Antibody variants against an MmcQ-like protein

The target is a bacterial MmcQ-like protein, its residues written without a prefix: MTKKKTLEHWREVCSAKPGSEEQTPFGPETLVYKVGGKMFALLGITPPLSMNLKCDPQEALIIRESFSDVTPGYHMNKKHWNTINLESDLDPELIYGWIEDSYDLVVKGLPKSTRQALERGENTED

The starting antibody Fv, numbered sequentially along its heavy (H:) and light (L:) chains: VH: EVQLVQSGAEVKKPGESLKISCKGSGYIPKSFLFGWVRQMPGKGLEWMGIIYLSDSGTRYSPSFQGQVTISADKSITTAYLQWSSLKASDTAMYYCARGVSFLGFFYWGQGTLVTVSS VL: DIVMTQTPLSSPVTLGQPASISCRSSQSLRRKGGLNYLSWLQQRPGQPPRLLIYDASYQASGVPDRFSGSGAGTDFTLKISRVEAEDVGVYYCMQTFQEPYTFGGGTKVEIK

Predicted structure:
């Protein structure tokens, strides 16, 4: 069976975000992606693959009701974080969109100068 | 199932205005973008620009900047492409597409044929 | 602008035989983290484009396994392992690395 979305793929997607930095503050089994020092994605690398993403609380409730493969954040604030089953049959376009949404939500909370630099692409290595 | 439904074919004269539409369905993450692509008769594909439904942010190809207007109505999940004054050279098939900016366009509409002749 | 060059312009293929289409970009499409901002589209006669491959090598949902993509940076290949009658059409590569997004000139696949 040809797997189309692998651990390395999800690492590539998260690492491509402007200003994204990969770290392992919780040990080697969880890859944490930060922008401006704030987490926007946590990638669990031990199967079954999963990703924690930040989400607007009202939208999080809608998503969880609509998609059984999206659950309240595992080991995270359940109001603001979702857990995505990456081994599910979810449309990958949705997962890519949720990664983008989490990133944008975190960036909105950053200092204005940092936000403006990221929005213009300044200070990022692409 | 994701489906992009475009408005029907148009036959117009030079100088007339036109607004065509692309309606998406289902749940749409805030970061999704809608793009417009032109295909002139017998030719390849040309990217015209994109819009984010969440904040109506638009970006245009330099070739189309000032030539068309891309807009959206978030409440009905619809993107638009508009000309204030059509030219015969605007005769083409126009596709809308939806995707995430870093991975391209995952879904495409059926196309809207625009014919501009005197 | 990034120039996308496809070869061949036309690929007549015997039914059941493989086809191979090349796409070369004028600059690298690879970003930090390893993503290649290259996709492959199929346009059957009289139909809209359809996504086949994204990130150079990942199959879109519902795409038959006979379609595969490879390459990185500036050189990319789409392969059809056993061409079927329904595969007739024009194939485009597309880059989304930087604006304006650009397409290759297209490769027509036809049964001879």
């Amino acid at each position: 069976m040809t797997k189309k979305k692998t651990l390395e793929h999800w690492r590539e997607v998260c690492s491509a975000k402007p200003g994204s930095e990969e770290q392992t503050p919780f040990g080697p089994e969880t890859l944490v992606y930060k922008v401006g020092g704030k987490m926007f994605a946590l990638l669990g690398i031990t199967p079954p693959l999963s990703m924690n993403l930040k989400c607007d609380p009202q939208e999080a409730l809608i998503i969880r009701e609509s998609f059984s493969d999206v659950t309240p954040g595992y080991h995270m604030n359940k109001k603001h974080w979702n857990t995505i089953n990456l081994e599910s049959d979810l449309d990958p376009e949705l997962i890519y969109g949720w990664i983008e949404d989490s990133y944008d939500l975190v960036v909105k909370g950053l200092p204005k100068s940092t936000r403006q630099a990221l929005e213009r692409g300044e200070n990022t290595e692409d | 199932e994701v489906q992009l439904v475009q408005s029907g074919a148009e036959v117009k004269k030079p100088g007339e205005s036109l607004k065509i539409s692309c309606k998406g369905s289902g749940y749409i993450p805030k970061s999704f973008l809608f793009g417009w692509v032109r295909q002139m008769p017998g030719k390849g594909l040309e990217w015209m620009g994109i819009i984010y439904l969440s904040d109506s942010g638009t970006r245009y190809s330099p070739s189309f900047q000032g030539q068309v207007t891309i807009s959206a109505d978030k409440s009905i999940t619809t993107a638009y492409l508009q000309w204030s004054s059509l030219k015969a050279s605007d005769t083409a098939m126009y596709y809308c597409a939806r995707g995430v900016s870093f991975l391209g366009f995952f879904y495409w509409g059926q196309g809207t044929l625009v014919t501009v002749s005197s | 602008d990034i120039v996308m060059t496809q070869t061949p312009l036309s690929s007549p293929v015997t039914l059941g035989q493989p086809a191979s289409i090349s796409c070369r970009s004028s600059q690298s499409l690879r970003r930090k983290g390893g993503l290649n901002y290259l996709s492959w589209l199929q346009q059957r006669p009289g139909q809209p484009p359809r996504l086949l491959i994204y990130d150079a090598s990942y199959q879109a949902s519902g795409v038959p396994d006979r379609f595969s993509g490879s390459g990185a940076g500036t050189d990319f290949t789409l392969k059809i392992s056993r061409v079927e009658a329904e595969d007739v059409g024009v194939y485009y590569c597309m880059q989304t690395f930087q604006e304006p997004y650009t397409f290759g000139g297209g490769t027509k696949v036809e049964i001879k």

Nothing here comes from an assay; every structure and every effect on binding is a model's prediction.

1. With H:R98N and L:R31Y together, the predicted affinity of the binder for the target falls. In the starting design, H:R98 in CDR-H3 forms a salt bridge with the target's E93, while L:R31 in CDR-L1 has no lasting contact. The variant cannot be placed on the target with confidence. Losing the positive charge beside E93 is a plausible cause, but the two mutations are not tested separately. The starting design remains the parent sequence, the best so far and the basis for the next round.

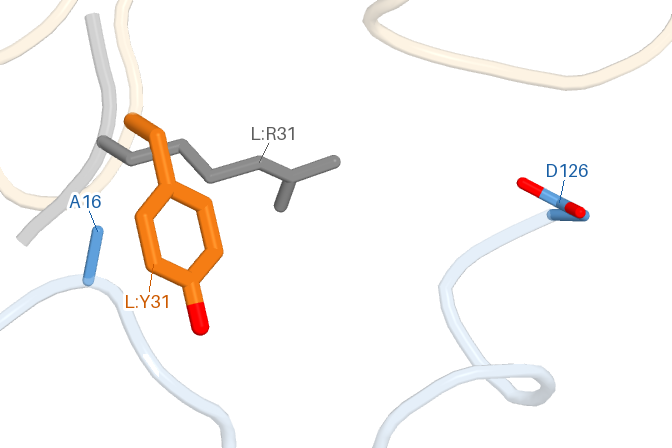
L:R31Y, with the old side chain in gray, the new one in orange and target residues A16 and D126 in blue. Each close-up shows one of several predicted models, with close polar atoms joined by dashes; the text counts only contacts that most of the models share.

2. The H:V100K variant is predicted to bind the target far less avidly than the parent sequence. H:V100, in CDR-H3, rests against Y96 and G97 on a target helix, and the lysine version has no reliable bound structure. An aromatic ring beside a glycine offers a surface suited to a compact, nonpolar side chain, so a long, charged one probably fits badly. The valine stays.

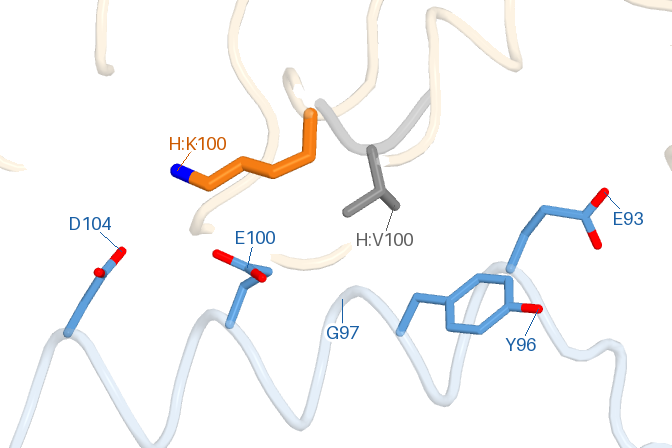
H:V100K beside target residues E93, Y96, G97, E100 and D104.

3. L:L35K is evaluated for its effect on binding, and the computed call is strongly unfavorable. The CDR-L1 leucine lies against E12 and V13, on another helical stretch of the target. Lysine might seem a natural partner for E12, but the model finds no convincing arrangement for this variant. Nonpolar contact with V13 and the carbon stem of E12 may matter more than an opposite charge, and the leucine is retained.

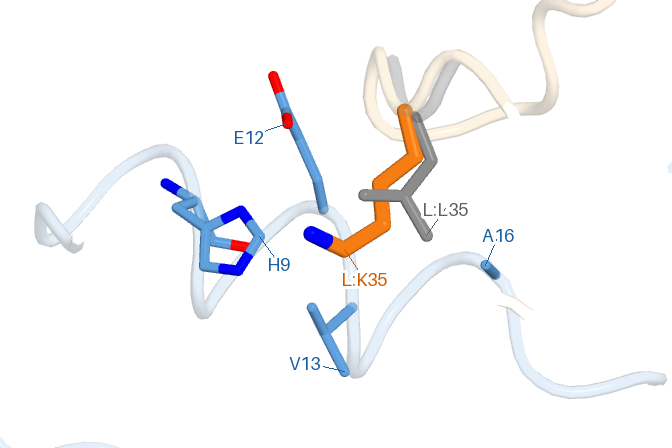
L:L35K laid onto the parent's pose, with target residues H9, E12, V13 and A16.

4. With H:S31Q, modelled affinity drops sharply. H:S31 in CDR-H1 sits close against the target: it touches E100, hydrogen bonds to the backbone of G97, and bonds to D101 through both its side chain and its own backbone. Glutamine can make hydrogen bonds too, but it probably needs more room than this site allows. Its contacts cannot be predicted reliably, and the mutation is discarded.

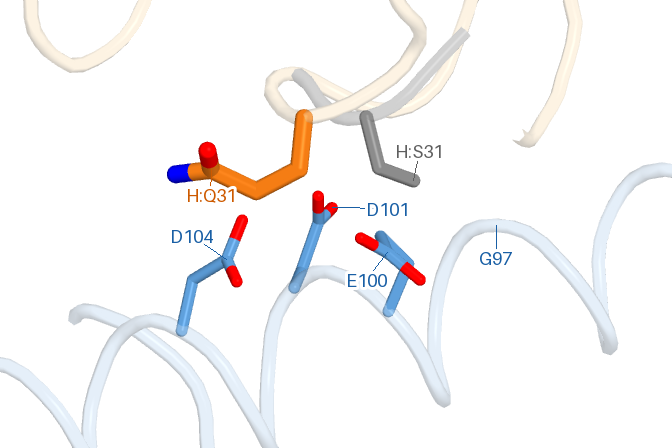
H:S31Q among target residues G97, E100, D101 and D104.

5. The H:S101H variant is expected to bind more avidly than the parent sequence. This CDR-H3 position only grazes E100, whether it holds serine or histidine. The larger ring picks up no clear new interaction, so the contacts do not explain the gain. H:S101H becomes part of the parent sequence.

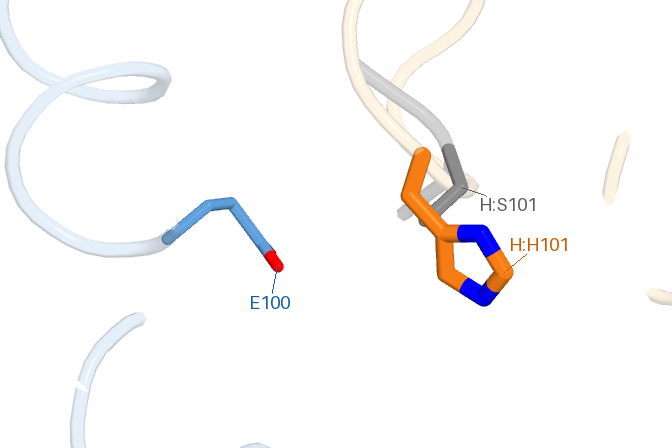
H:S101H next to target residue E100.

6. For H:S31L, the predicted effect on binding is strongly unfavorable. Leucine removes the hydroxyl that serine brings to the polar site around the G97 backbone and D101, and puts a bulky hydrocarbon there. No trustworthy complex emerges. Taken with glutamine, this suggests that extra size is a problem whether the side chain is polar or not. The parent keeps its serine.

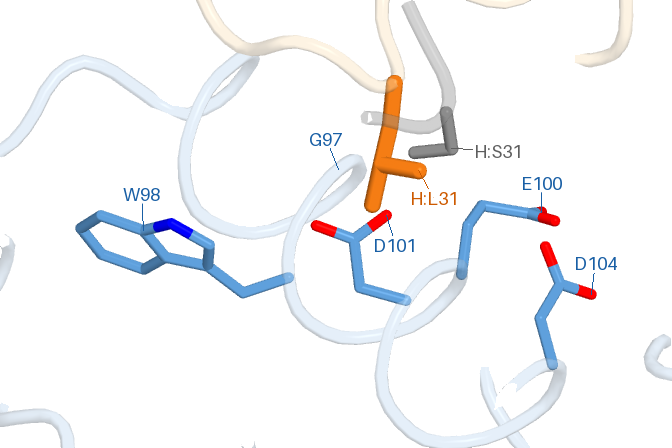
H:S31L superimposed on the parent's pose, with target residues G97, W98, E100, D101 and D104.

7. With H:F32I, the computed affinity rises. The CDR-H1 phenylalanine contacts E93, L94 and G97, whereas isoleucine touches only E93. Its neighbors change too: H:S31 gives up its hydrogen bond to the G97 backbone but gains bonds to D104 and the backbone of D101, and H:R98 now presses against E93. The smaller side chain may let the loop settle more comfortably along the helix, making up for its own reduced contact. H:F32I is carried forward.

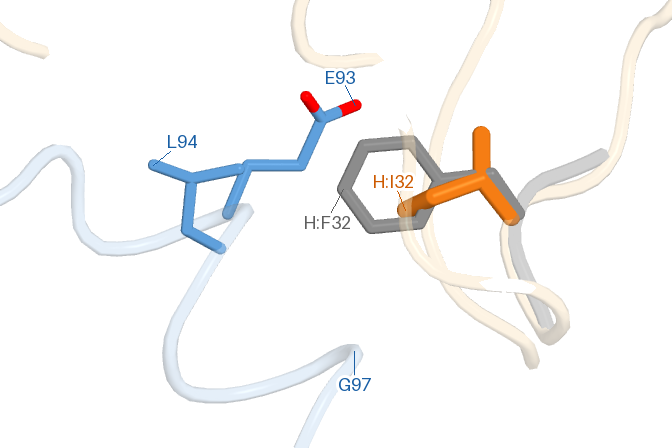
H:F32I with target residues E93, L94 and G97.

8. The L:D55N variant is predicted to bind about as well as the parent sequence. L:D55 in CDR-L2 holds a negative charge near that of E12. Asparagine, similar in shape but neutral, removes this pairing and just brushes H9. The repulsion may cost little in the first place, perhaps because water screens it. The mutation is not adopted.

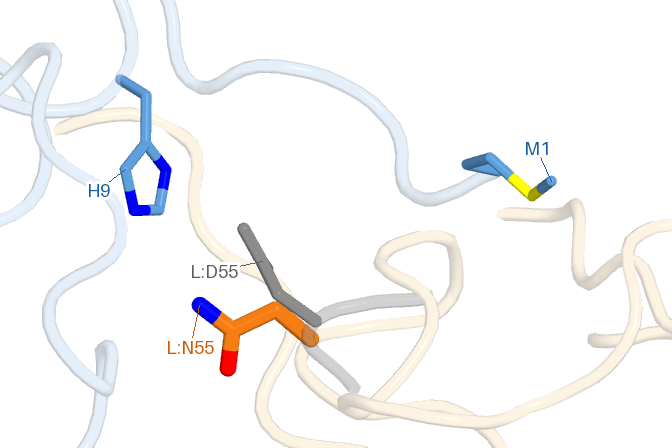
L:D55N with target residues M1 and H9.

9. The model's verdict on H:F106L is strongly unfavorable for binding. H:F106 in CDR-H3 lies against both E93 and Y96, while leucine reaches only E93. Nearby, H:F102 picks up contacts with V13 and Y96, but these evidently do not compensate. The likely lesson is that the phenylalanine ring meets Y96 in a way that a smaller aliphatic side chain cannot match, even though both are hydrophobic. H:F106 stays.

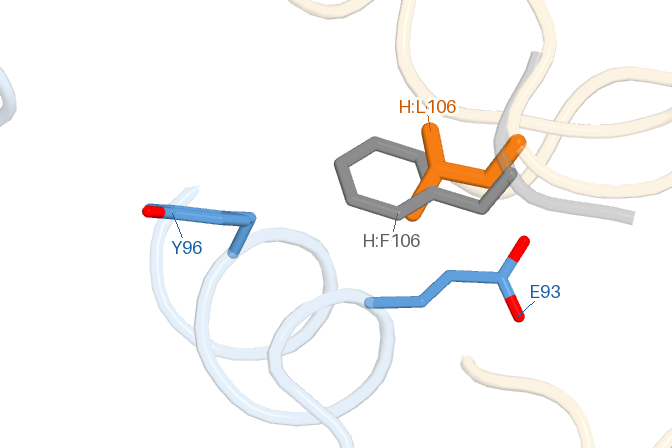
H:F106L beside target residues E93 and Y96.

10. With H:S31Y, predicted affinity falls steeply. In the current parent, the serine touches E100 and is hydrogen bonded to D101 and D104. Tyrosine also has a hydroxyl, but carries it at the far end of a rigid ring, where it is unlikely to reproduce those bonds. The variant's position on the target is uncertain, and crowding is again the simplest reading. The parent is unchanged.

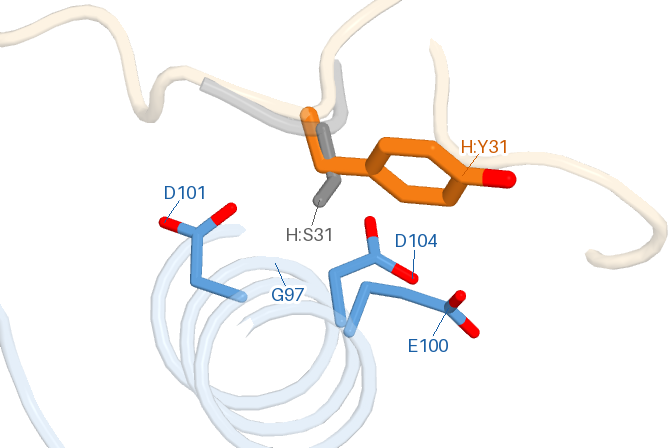
H:S31Y among target residues G97, E100, D101 and D104.

11. The variant combining H:F106D and L:Y58F is expected to bind far less avidly than the parent sequence. Aspartate replaces the ring that contacts E93 and Y96 with a negative charge that could repel E93. In CDR-L2, L:Y58 lies along K3, K5 and H9 and hydrogen bonds to H9, which a phenylalanine side chain cannot do in the same way. The model gives no dependable complex. Round 9 makes H:F106D a reasonable suspect, but the blame cannot be divided, and neither mutation is kept.

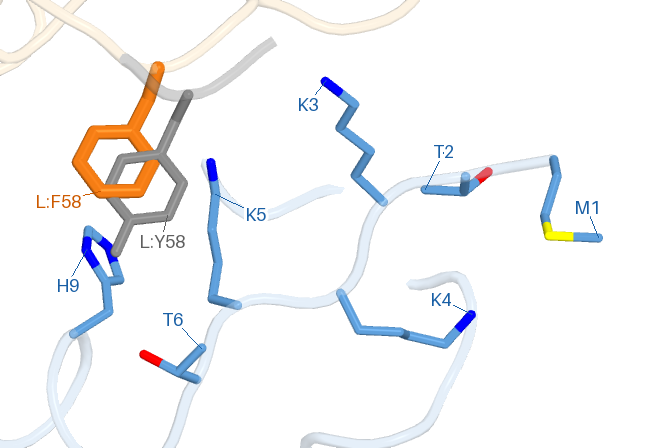
L:Y58F with nearby target residues, including K3, K5 and H9.

12. L:K32L is assessed for its effect on binding, and the prediction is neutral. L:K32 in CDR-L1 uses its backbone to hydrogen bond to D126, the last residue of the target sequence, while the leucine has no persistent contact. Chain ends are often mobile, so a bond to one may be worth little. The parent keeps its lysine.

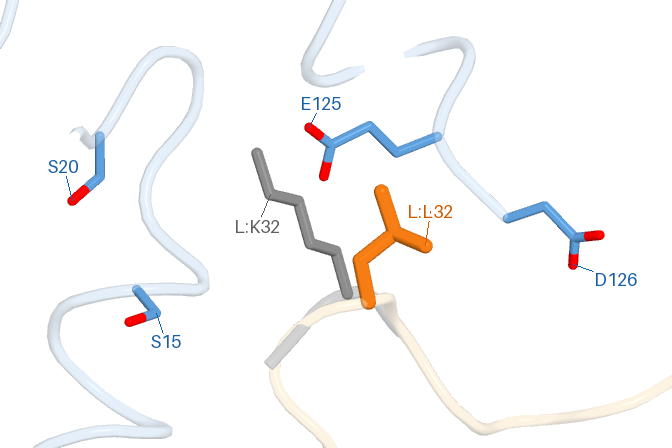
L:K32L with target residues S15, S20, E125 and D126.

13. With H:S31H and H:F106Y, the modelled affinity falls a long way. Histidine puts a ring where serine bonds to D101 and D104, and tyrosine adds a hydroxyl to the ring that meets E93 and Y96. The new contacts are unknown because the variant cannot be confidently placed. The result fits the other bulky replacements of H:S31, so it says little about whether H:F106Y alone would be tolerated. Both are set aside.

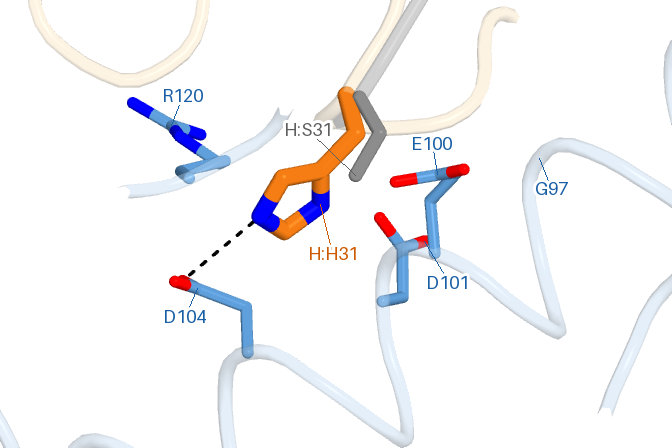
H:S31H with target residues G97, E100, D101, D104 and R120.

14. The H:Y27V variant is computed to bind about as well as the parent sequence. The CDR-H1 tyrosine hydrogen bonds to E59 and W98 and nestles among them and I63, F67 and L94. Valine instead touches I62, S66 and F67. Elsewhere, H:K30 gains close contact with E59, L:Q59 gains a hydrogen bond to T2, and the L:K32 bond to D126 disappears. These exchanges may roughly cancel, which would explain how such a well-connected residue can be replaced. With no advantage to valine, the tyrosine stays.

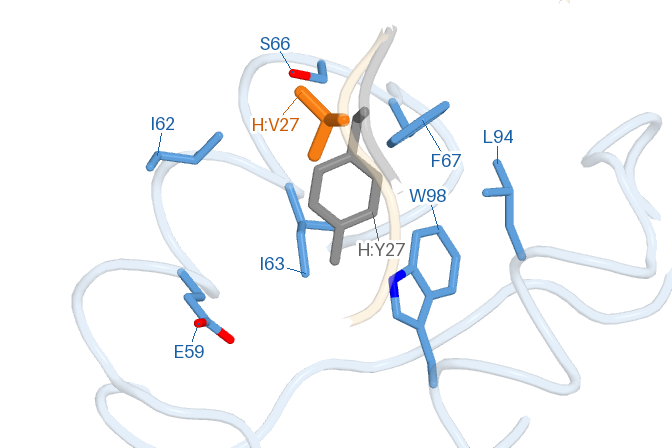
H:Y27V among target residues E59, I62, I63, S66, F67, L94 and W98.

15. For H:F102K, the predicted effect on binding is favorable. The CDR-H3 phenylalanine has no consistent contact with the target, and lysine makes only glancing contact with D126, while the L:K32 backbone bond to D126 is lost. These contacts alone hardly account for the gain. One possibility is that a positive charge suits the target's acidic tail better than an unused hydrophobic ring does. H:F102K joins the parent sequence.

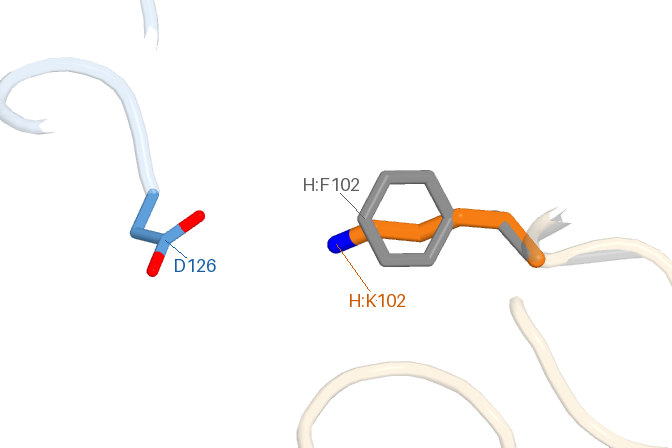
H:F102K next to target residue D126.

16. With H:Y27I and H:I32R, the expected affinity drops heavily. The first removes the tyrosine that bonds to E59 and W98, and the second puts a long, charged side chain where isoleucine touches E93. No reliable bound arrangement is found. Since valine is tolerated at H:27, suspicion leans toward the arginine, which may be too large despite the acid nearby, but this round does not isolate it. Neither mutation is retained.

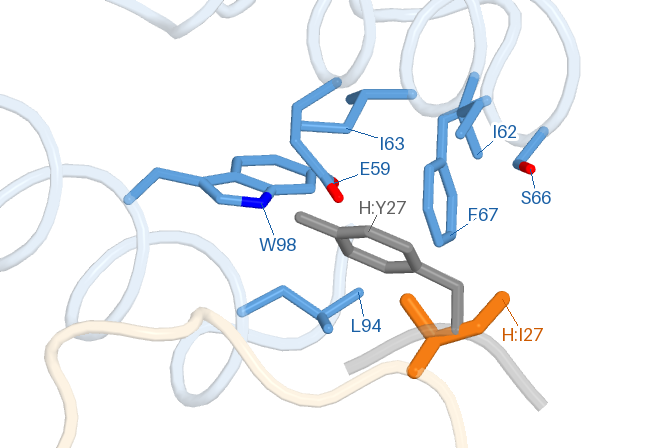
H:Y27I among target residues E59, I62, I63, S66, F67, L94 and W98.

17. The variant with H:L103I and L:R31S is predicted to bind far more avidly than the parent sequence. In CDR-H3, isoleucine keeps the contact that leucine makes with Y96. In CDR-L1, serine gives up the salt bridge that L:R31 forms with D126 in this parent, and only skims A16. The gains appear elsewhere: L:S57 meets K3, L:Q59 hydrogen bonds to the K3 backbone, and H:K30 lies against E59. A differently branched side chain at Y96, a shorter one in CDR-L1, or both may let the Fv seat itself better. Neither can be credited alone, and both are kept.

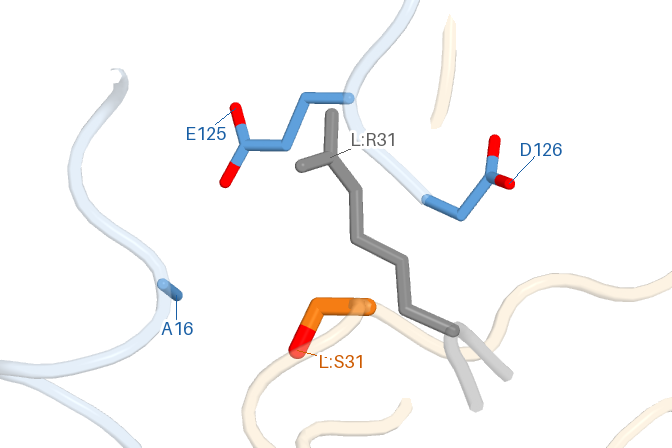
L:R31S with target residues A16, E125 and D126.

The best design overall comes from round 17 and carries H:F32I, H:S101H, H:F102K, H:L103I and L:R31S. Its interface is modelled with confidence, and it is predicted to bind far better than the start.

Its sequence is: VH: EVQLVQSGAEVKKPGESLKISCKGSGYIPKSILFGWVRQMPGKGLEWMGIIYLSDSGTRYSPSFQGQVTISADKSITTAYLQWSSLKASDTAMYYCARGVHKIGFFYWGQGTLVTVSS VL: DIVMTQTPLSSPVTLGQPASISCRSSQSLRSKGGLNYLSWLQQRPGQPPRLLIYDASYQASGVPDRFSGSGAGTDFTLKISRVEAEDVGVYYCMQTFQEPYTFGGGTKVEIK

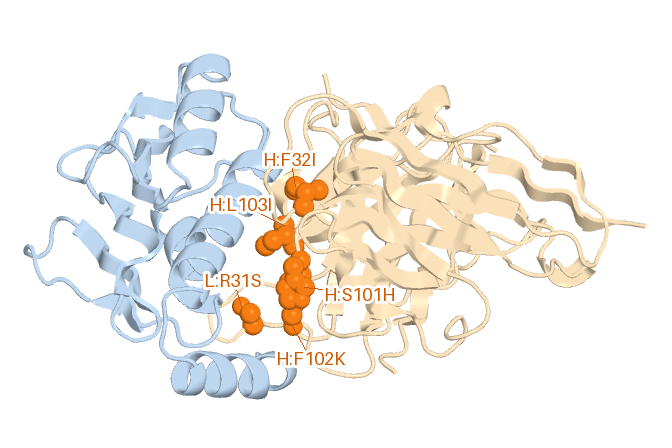
The whole final complex, with the target in pale blue, the binder in pale orange and the side chains that differ from the start as orange spheres.

The predictions favor a binder that fits closely along the target helix running from E93 to D104. At H:31 they favor a small serine that can hydrogen bond to D101; glutamine, leucine and tyrosine each fare far worse. Around Y96 they favor nonpolar side chains of the right shape, with valine at H:100 and phenylalanine at H:106, joined in the best design by H:I103 and the framework residue L:Y54. Beside E93, isoleucine does better than phenylalanine at H:32, while H:R98 supplies a salt bridge and H:Y107 bonds to nearby D91.

Around this core, the best design keeps leucine at L:35 against E12 and V13, pairs H:K30 with E59, and lays the polar residues of CDR-L2 along the target's N-terminal stretch. Lysine is favored at H:102, where it forms a salt bridge with E125 in the final model, and histidine at H:101 for reasons the contacts leave open. There is some latitude at H:27, L:32 and L:55, where the single mutations tried make little predicted difference.

The changes to avoid, by these predictions, are added bulk at H:31, loss of the aromatic ring at H:106, and lysine in place of the nonpolar contacts at H:100 or L:35. The target offers many acidic residues, but added positive charge appears to help where it replaces an idle side chain and to hurt where it displaces a snug nonpolar one.